# Substitutions in a minibinder against a DUF6998 domain-containing protein

The target was a DUF6998 domain-containing protein from Micrococcales.

Target sequence: MSDDLTSLTARQLLERIEDALRELLRRGIVRSRNAPLGDVAERIVWLARGGTLEPNSTKSHDVTTPSGDRIQVKARIMSGNGGKFSQFRSFEFTTAVFLTFDPKTLDIAYARELTSAEVTGNGSKSGWTNATTLTGGRVRGLGTDVTDEMRVAYARLDEVSSPLDDPA

Starting minibinder: GEEKVVEIVLEGVLKFVEIDKEKGLKDGNYELSLVLEEDGEWDPIAEKYVDKNSSDEEIKKKVRELIKLMEEYKKKNGENVELDLFAF

The two are predicted to dock like this:
Amino acid sequence: MSDDLTSLTARQLLERIEDALRELLRRGIVRSRNAPLGDVAERIVWLARGGTLEPNSTKSHDVTTPSGDRIQVKARIMSGNGGKFSQFRSFEFTTAVFLTFDPKTLDIAYARELTSAEVTGNGSKSGWTNATTLTGGRVRGLGTDVTDEMRVAYARLDEVSSPLDDPA
Amino acid sequence: GEEKVVEIVLEGVLKFVEIDKEKGLKDGNYELSLVLEEDGEWDPIAEKYVDKNSSDEEIKKKVRELIKLMEEYKKKNGENVELDLFAF
């Protein structure tokens, strides 16, 4: 009954994963709660925009749309000032889609799409690596609001089982 | 070198001060963070704060203090730990 994972939605599964990761964090076994979210977020953006979900070995972007746009995907569970997204080490993308997730429900809280220029113009640069990053708080006022589009795609995860299938 | 890192972080703070001013935010505080990167995630292990009224030299001083902490951390925990320094 409560252990039948096959009946749960992706959001419900993420809730259970987050609860387990939070306990591991409390125990000091892990240092972060964000491990599976990036892959889920890439799939969300792929469902929203179509095209090809790139292999994990591709450094420049995560999704190539049918029109050839190259999309980099960043995801964070909200914390503090919206959380610190993982850094960009390549800027050979057309846009970056940033998804933030509610820490209690794992619903999308907000999502923003920034051009490569908006990322480099507004981001914090690493003192060592020239990598760039942004916080959720800074992203929230930038680029294009794509929240509703990404929420629709998020719900569609339960309808699509393979990135090789045509999402539309 | 160290001085290039200090200048990059200072530039980051000054950029955020300008952005926030354009948005009408008057009381911005800025975090200078030494972050540890592990398993695709990273967390601050040391933080210092400056604000829109901090001088360039005050900001640089705090960045240098974080660089010293980074060096101490690597000495204690291994030279191969992945650390970065950002302004937020």

All structures and outcomes described here were computed from models of the binding interface, and none was measured.

## 1. F88N

With F88N, predicted binding deteriorated relative to the starting design. In the binder's third strand, F88 had rested against target residues K84, T133 and T135, whereas the asparagine candidate could not be placed reliably on the target. Lysine and threonine are polar but also offer nonpolar carbon surfaces, which a broad ring probably covered better than a small amide could.

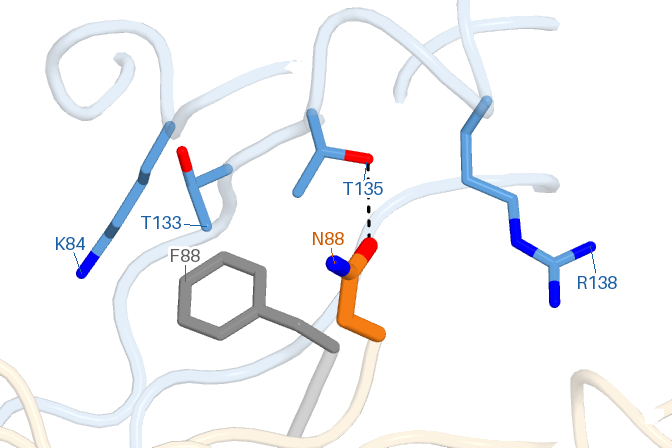
F88N is shown with the old side chain in gray, the new one in orange, and target residues K84, T133, T135 and R138 in blue. In every panel, a dashed line is a polar contact in that particular model; the text follows the consensus of the predictions, so the two can differ.

## 2. L36A

The computed interface of L36A was likely worse than that of the starting design. L36, in the binder's first strand, had made no persistent contact with the target, yet shortening it left the binding mode uncertain. Contacts did not explain the loss, although the leucine may have supported the binder's own fold.

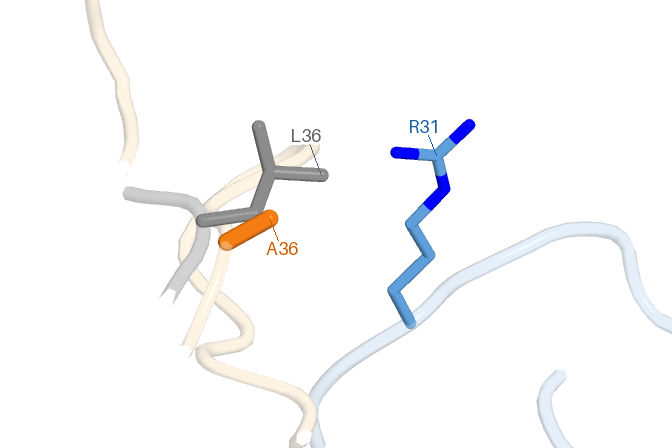
L36A is superimposed on the earlier pose, with target residue R31.

## 3. I8G

The modeled complex suggested that I8G left binding about the same, and the starting design was retained. I8, in the binder's first helix, had lain against target K125 and G127, while glycine found no regular partner.

The binder also shifted. Its V5 left target G127 and W128, and its K15 lost a hydrogen bond to the backbone of target G123. In exchange, binder V13, F16 and E31 settled against target W128, G127 and K84, respectively, which may have offset those losses.

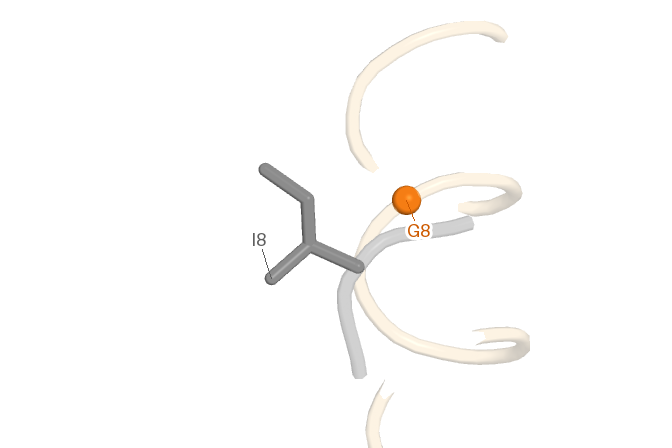
I8G is shown with the old binder superimposed on the new pose.

## 4. L36W

With L36W, predicted binding deteriorated sharply against the best design so far, and no dependable arrangement of the complex emerged. The binder's leucine had no lasting target contact to lose. Since both alanine and tryptophan fared poorly, this strand position probably needed a side chain of about leucine's size and shape to maintain the local structure.

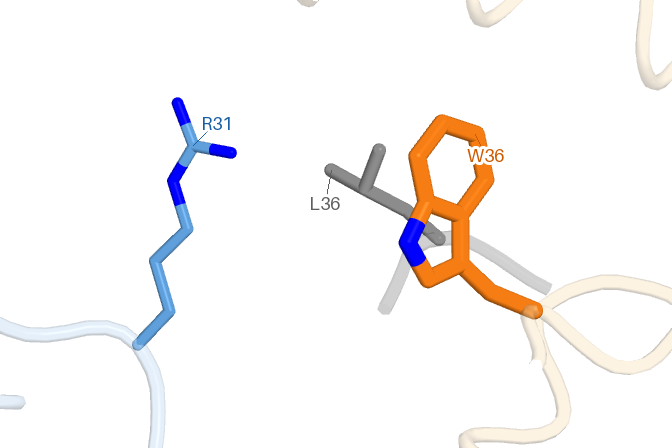
L36W is overlaid on the earlier pose, with target residue R31.

## 5. M70Y

The computed interface of M70Y was likely far worse than that of the best design so far. From the binder's second helix, M70 had reached target W128, but the tyrosine candidate had no well-defined position on the target. A flexible methionine can mold itself to an indole ring, and a rigid phenol may have been unable to occupy the same space.

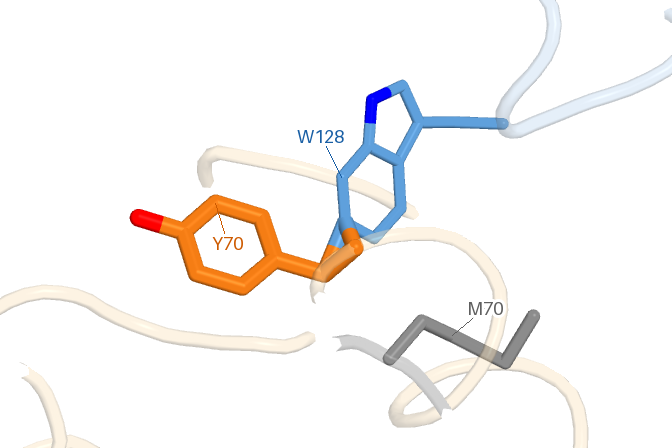
M70Y is shown beside target residue W128.

## 6. F86D

The modeled complex suggested that F86D greatly loosened binding compared with the best design so far. F86, in the binder's third strand, had covered target loop residues S124, K125, S126 and T133. With aspartate, the placement of the binder became unreliable. The substitution presumably removed a broad packing surface and introduced a charge that would be costly to shield from water.

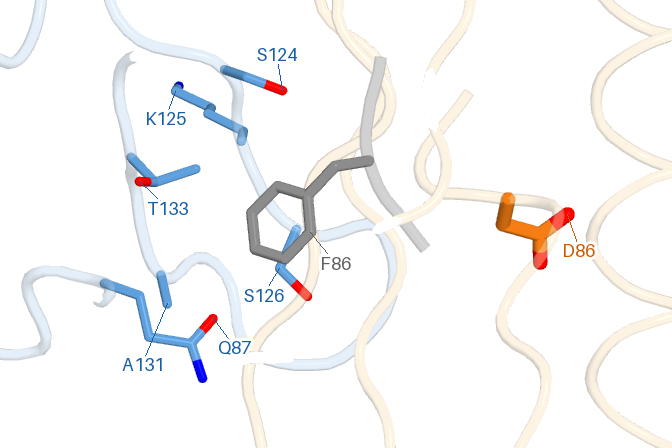
F86D is superimposed on the earlier pose among target residues Q87, S124, K125, S126, A131 and T133.

## 7. M70W

With M70W, predicted binding fell far below that of the best design so far. The contact between binder M70 and target W128 again gave way to an uncertain complex. Together with the tyrosine result, this suggested that the site favored a slender, adaptable chain. An aromatic residue on the target does not necessarily leave room for an aromatic partner.

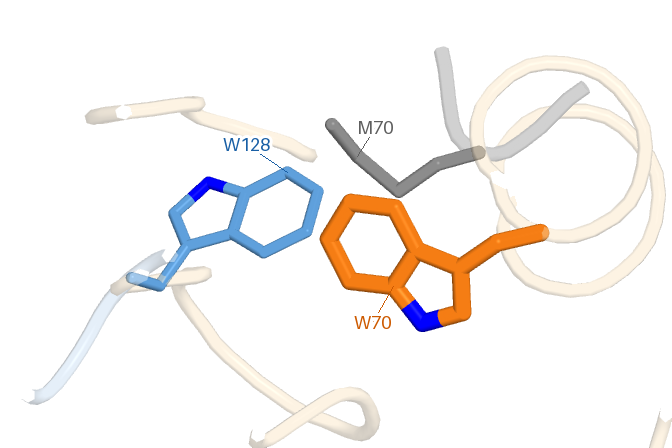
M70W is overlaid on the earlier pose beside target residue W128.

## 8. I8Q

The computed interface of I8Q was likely worse than that of the best design so far. Binder I8 had packed against target K125 and G127, and the glutamine candidate yielded no trustworthy binding mode. Because glycine had been tolerated, loss of the isoleucine contacts alone was an unlikely explanation. The longer, polar side chain may itself have been difficult to accommodate against the target loop.

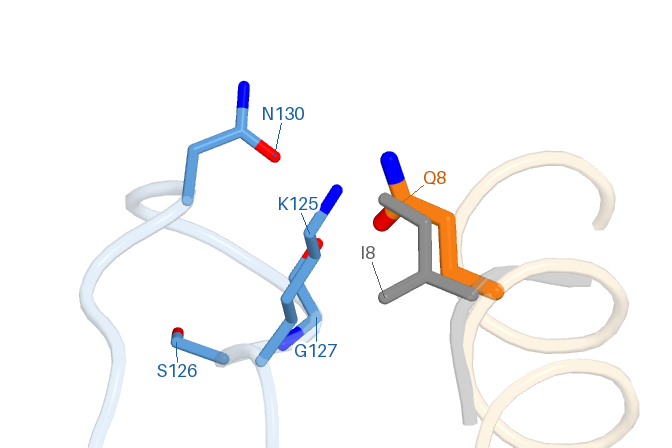
I8Q is superimposed on the earlier pose near target residues K125, S126, G127 and N130.

## 9. F86Y

The modeled complex suggested that F86Y tightened binding, and this candidate became the best design so far. The binder's tyrosine preserved the ring's contacts with target S124, K125, S126 and T133 and added a hydrogen bond to target Q87. The contrast with aspartate suggested that polarity was useful here when carried at the edge of a ring that still did the packing.

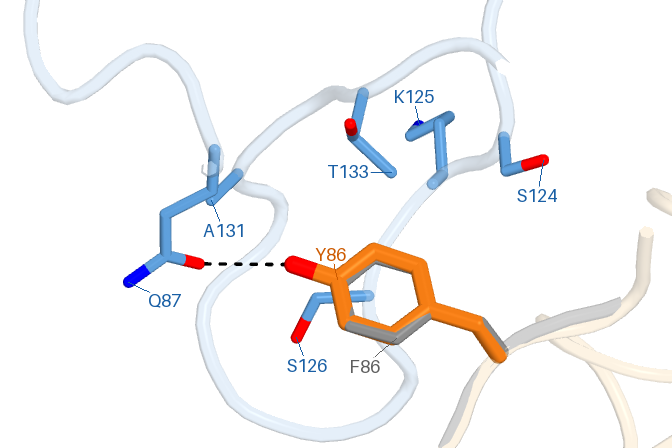
F86Y is shown among target residues Q87, S124, K125, S126, A131 and T133.

## 10. K15Y

With K15Y, predicted binding deteriorated severely relative to the best design so far. K15, in the binder's first helix, had formed hydrogen bonds to the backbone of target G121 and G123, whereas the tyrosine candidate could not be positioned with confidence. Lysine's flexible chain and ammonium group can serve several carbonyl oxygens at once, an arrangement that a hydroxyl on a rigid ring probably could not reproduce.

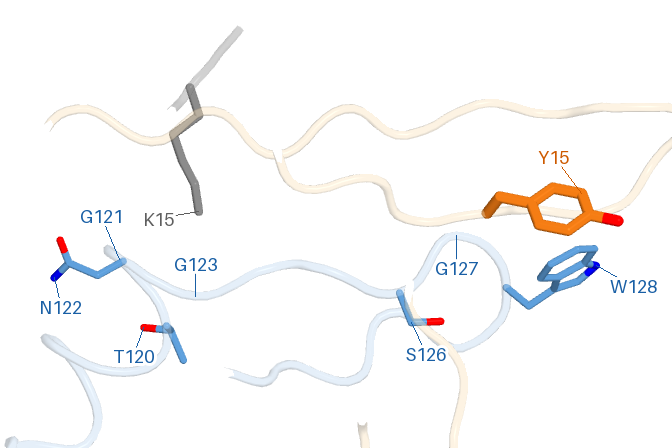
K15Y is overlaid on the earlier pose near target residues T120 to G123 and S126 to W128.

## 11. E37I

The computed interface of E37I was likely better than that of the best design so far, and the substitution was carried forward with F86Y. In the binder's first strand, E37 had formed a hydrogen bond to target Q87, which isoleucine only grazed.

Elsewhere, binder W42 gained a hydrogen bond to the backbone of target F85, and binder E82 formed a salt bridge with target R89. Binder D84 lost hydrogen bonds to target T129 and the backbone of W128. The isoleucine's own contact hardly explained the gain, which may have arisen from these wider adjustments.

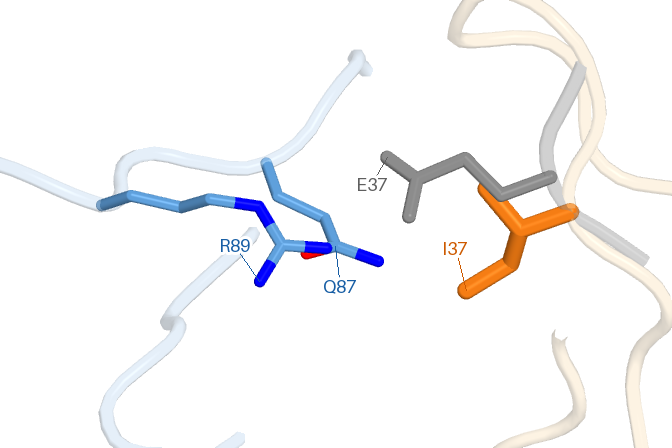
E37I is shown with target residues Q87 and R89.

## 12. W42L

The modeled complex suggested that W42L greatly tightened binding over the best design so far, and it was kept alongside E37I/F86Y. W42, in the binder's second strand, had contacted target Q87 and T133 and formed a hydrogen bond to the backbone of target F85. Leucine instead lay against target K84 and Q87.

Binder I37 now packed against target Q87, and binder G40 made a backbone-to-backbone hydrogen bond with the same residue. Binder D84 gained a bond to the backbone of target G127, while binder L85 lost contact with target W128. The smaller side chain may have let the two backbones approach more closely, outweighing the loss of the indole's contacts.

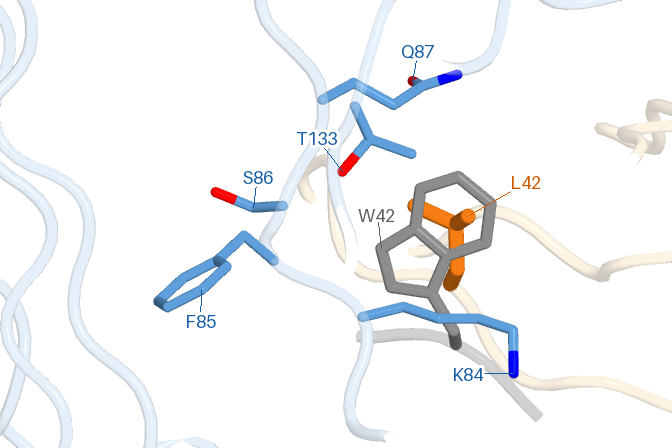
W42L is shown with target residues K84, F85, S86, Q87 and T133.

## 13. P44T

With P44T, predicted binding held roughly steady against the best design so far, and the substitution was not kept. Proline in the binder's second strand had only brushed target K84, whereas threonine formed a hydrogen bond to it. Binder K15 also gained a bond to the backbone of target T120 and a contact with target N122. The new polar interactions may have done little more than replace those with water.

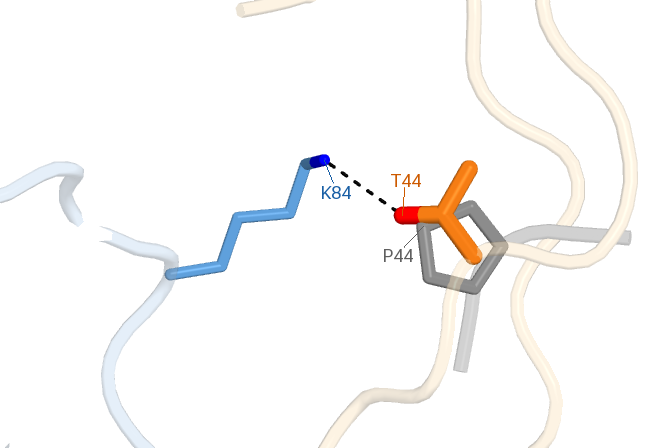
P44T is shown beside target residue K84.

## 14. D84R

The computed interface of D84R was likely much worse than that of the best design so far. In that design, D84 in the binder's third strand nestled against target S126 and W128, with hydrogen bonds to S126 and T129 and to the backbone of G127, W128 and T129. The arginine candidate had no reliable binding mode. A compact hydrogen-bond acceptor probably suited this loop in a way that a long, positively charged donor could not.

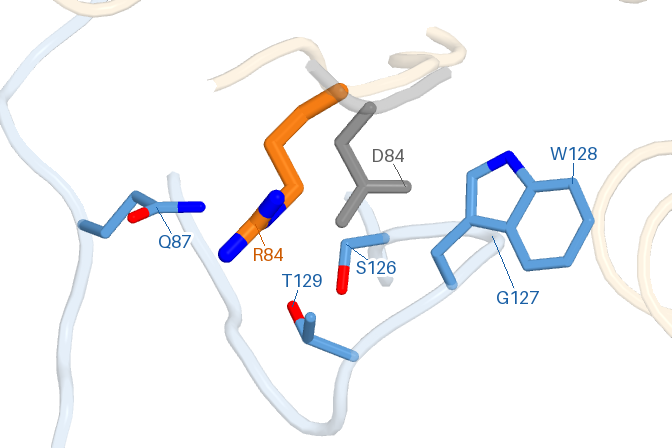
D84R is superimposed on the earlier pose among target residues Q87, S126, G127, W128 and T129.

## 15. L85I

The modeled complex suggested that L85I left binding essentially unchanged from the best design so far, and it was not adopted. At this position in the binder's third strand, both residues made the same backbone-to-backbone hydrogen bond with target G127, although binder I8 lost its contact with that glycine. An interaction made through the main chain was presumably insensitive to so conservative an exchange.

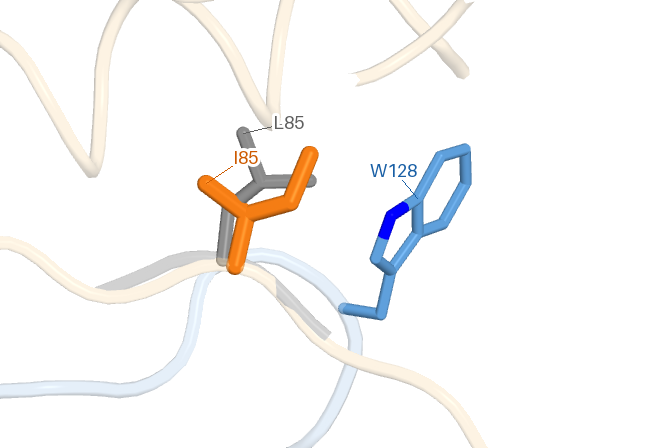
L85I is shown beside target residue W128.

## The final design and what the predictions favored

The best design overall carried E37I/W42L/F86Y. Its complex was modeled with confidence, and its predicted binding was far better than that of the starting design.

Final sequence: GEEKVVEIVLEGVLKFVEIDKEKGLKDGNYELSLVLIEDGELDPIAEKYVDKNSSDEEIKKKVRELIKLMEEYKKKNGENVELDLYAF

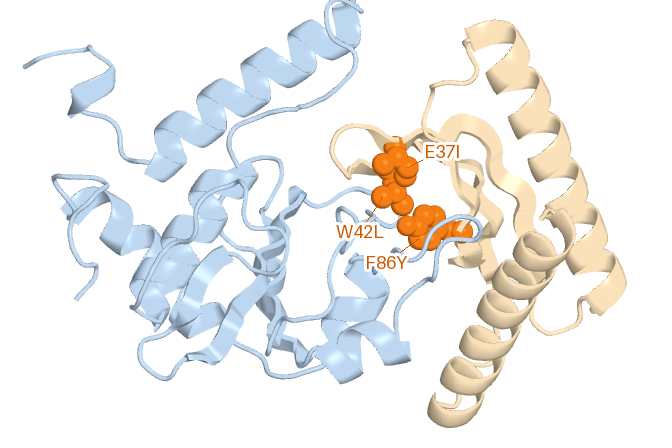
The whole final complex is shown with the target in pale blue, the binder in pale orange and the E37I/W42L/F86Y side chains as orange spheres.

The predictions favored a binder whose third strand followed the target loop from S124 to T129, held by hydrogen bonds from the backbone of binder L85 and A87. Along this strand, the preferred side chains were a short acid at 84, leucine or isoleucine at 85, and aromatic rings at 86 and 88. Target Q87 formed a second focus, receiving hydrogen bonds from binder Y86 and the backbone of G40, with medium-sized aliphatic residues at 37 and 42 packed against it.

Around these contacts, the models favored a flexible lysine at binder position 15 to meet the target backbone, methionine at 70 against target W128, and leucine at 36, possibly for structural support. Binder D20, E31 and E38 formed salt bridges with target R138, K84 and R31, respectively, although no substitution tested their importance.

The predictions argued against tryptophan at binder positions 36, 42 and 70, tyrosine at 15 and 70, and alanine at 36. They also disfavored glutamine at 8, arginine at 84, and small polar or charged residues in place of the rings at 86 and 88. On this target, a side chain's fit appeared to matter more than its bulk.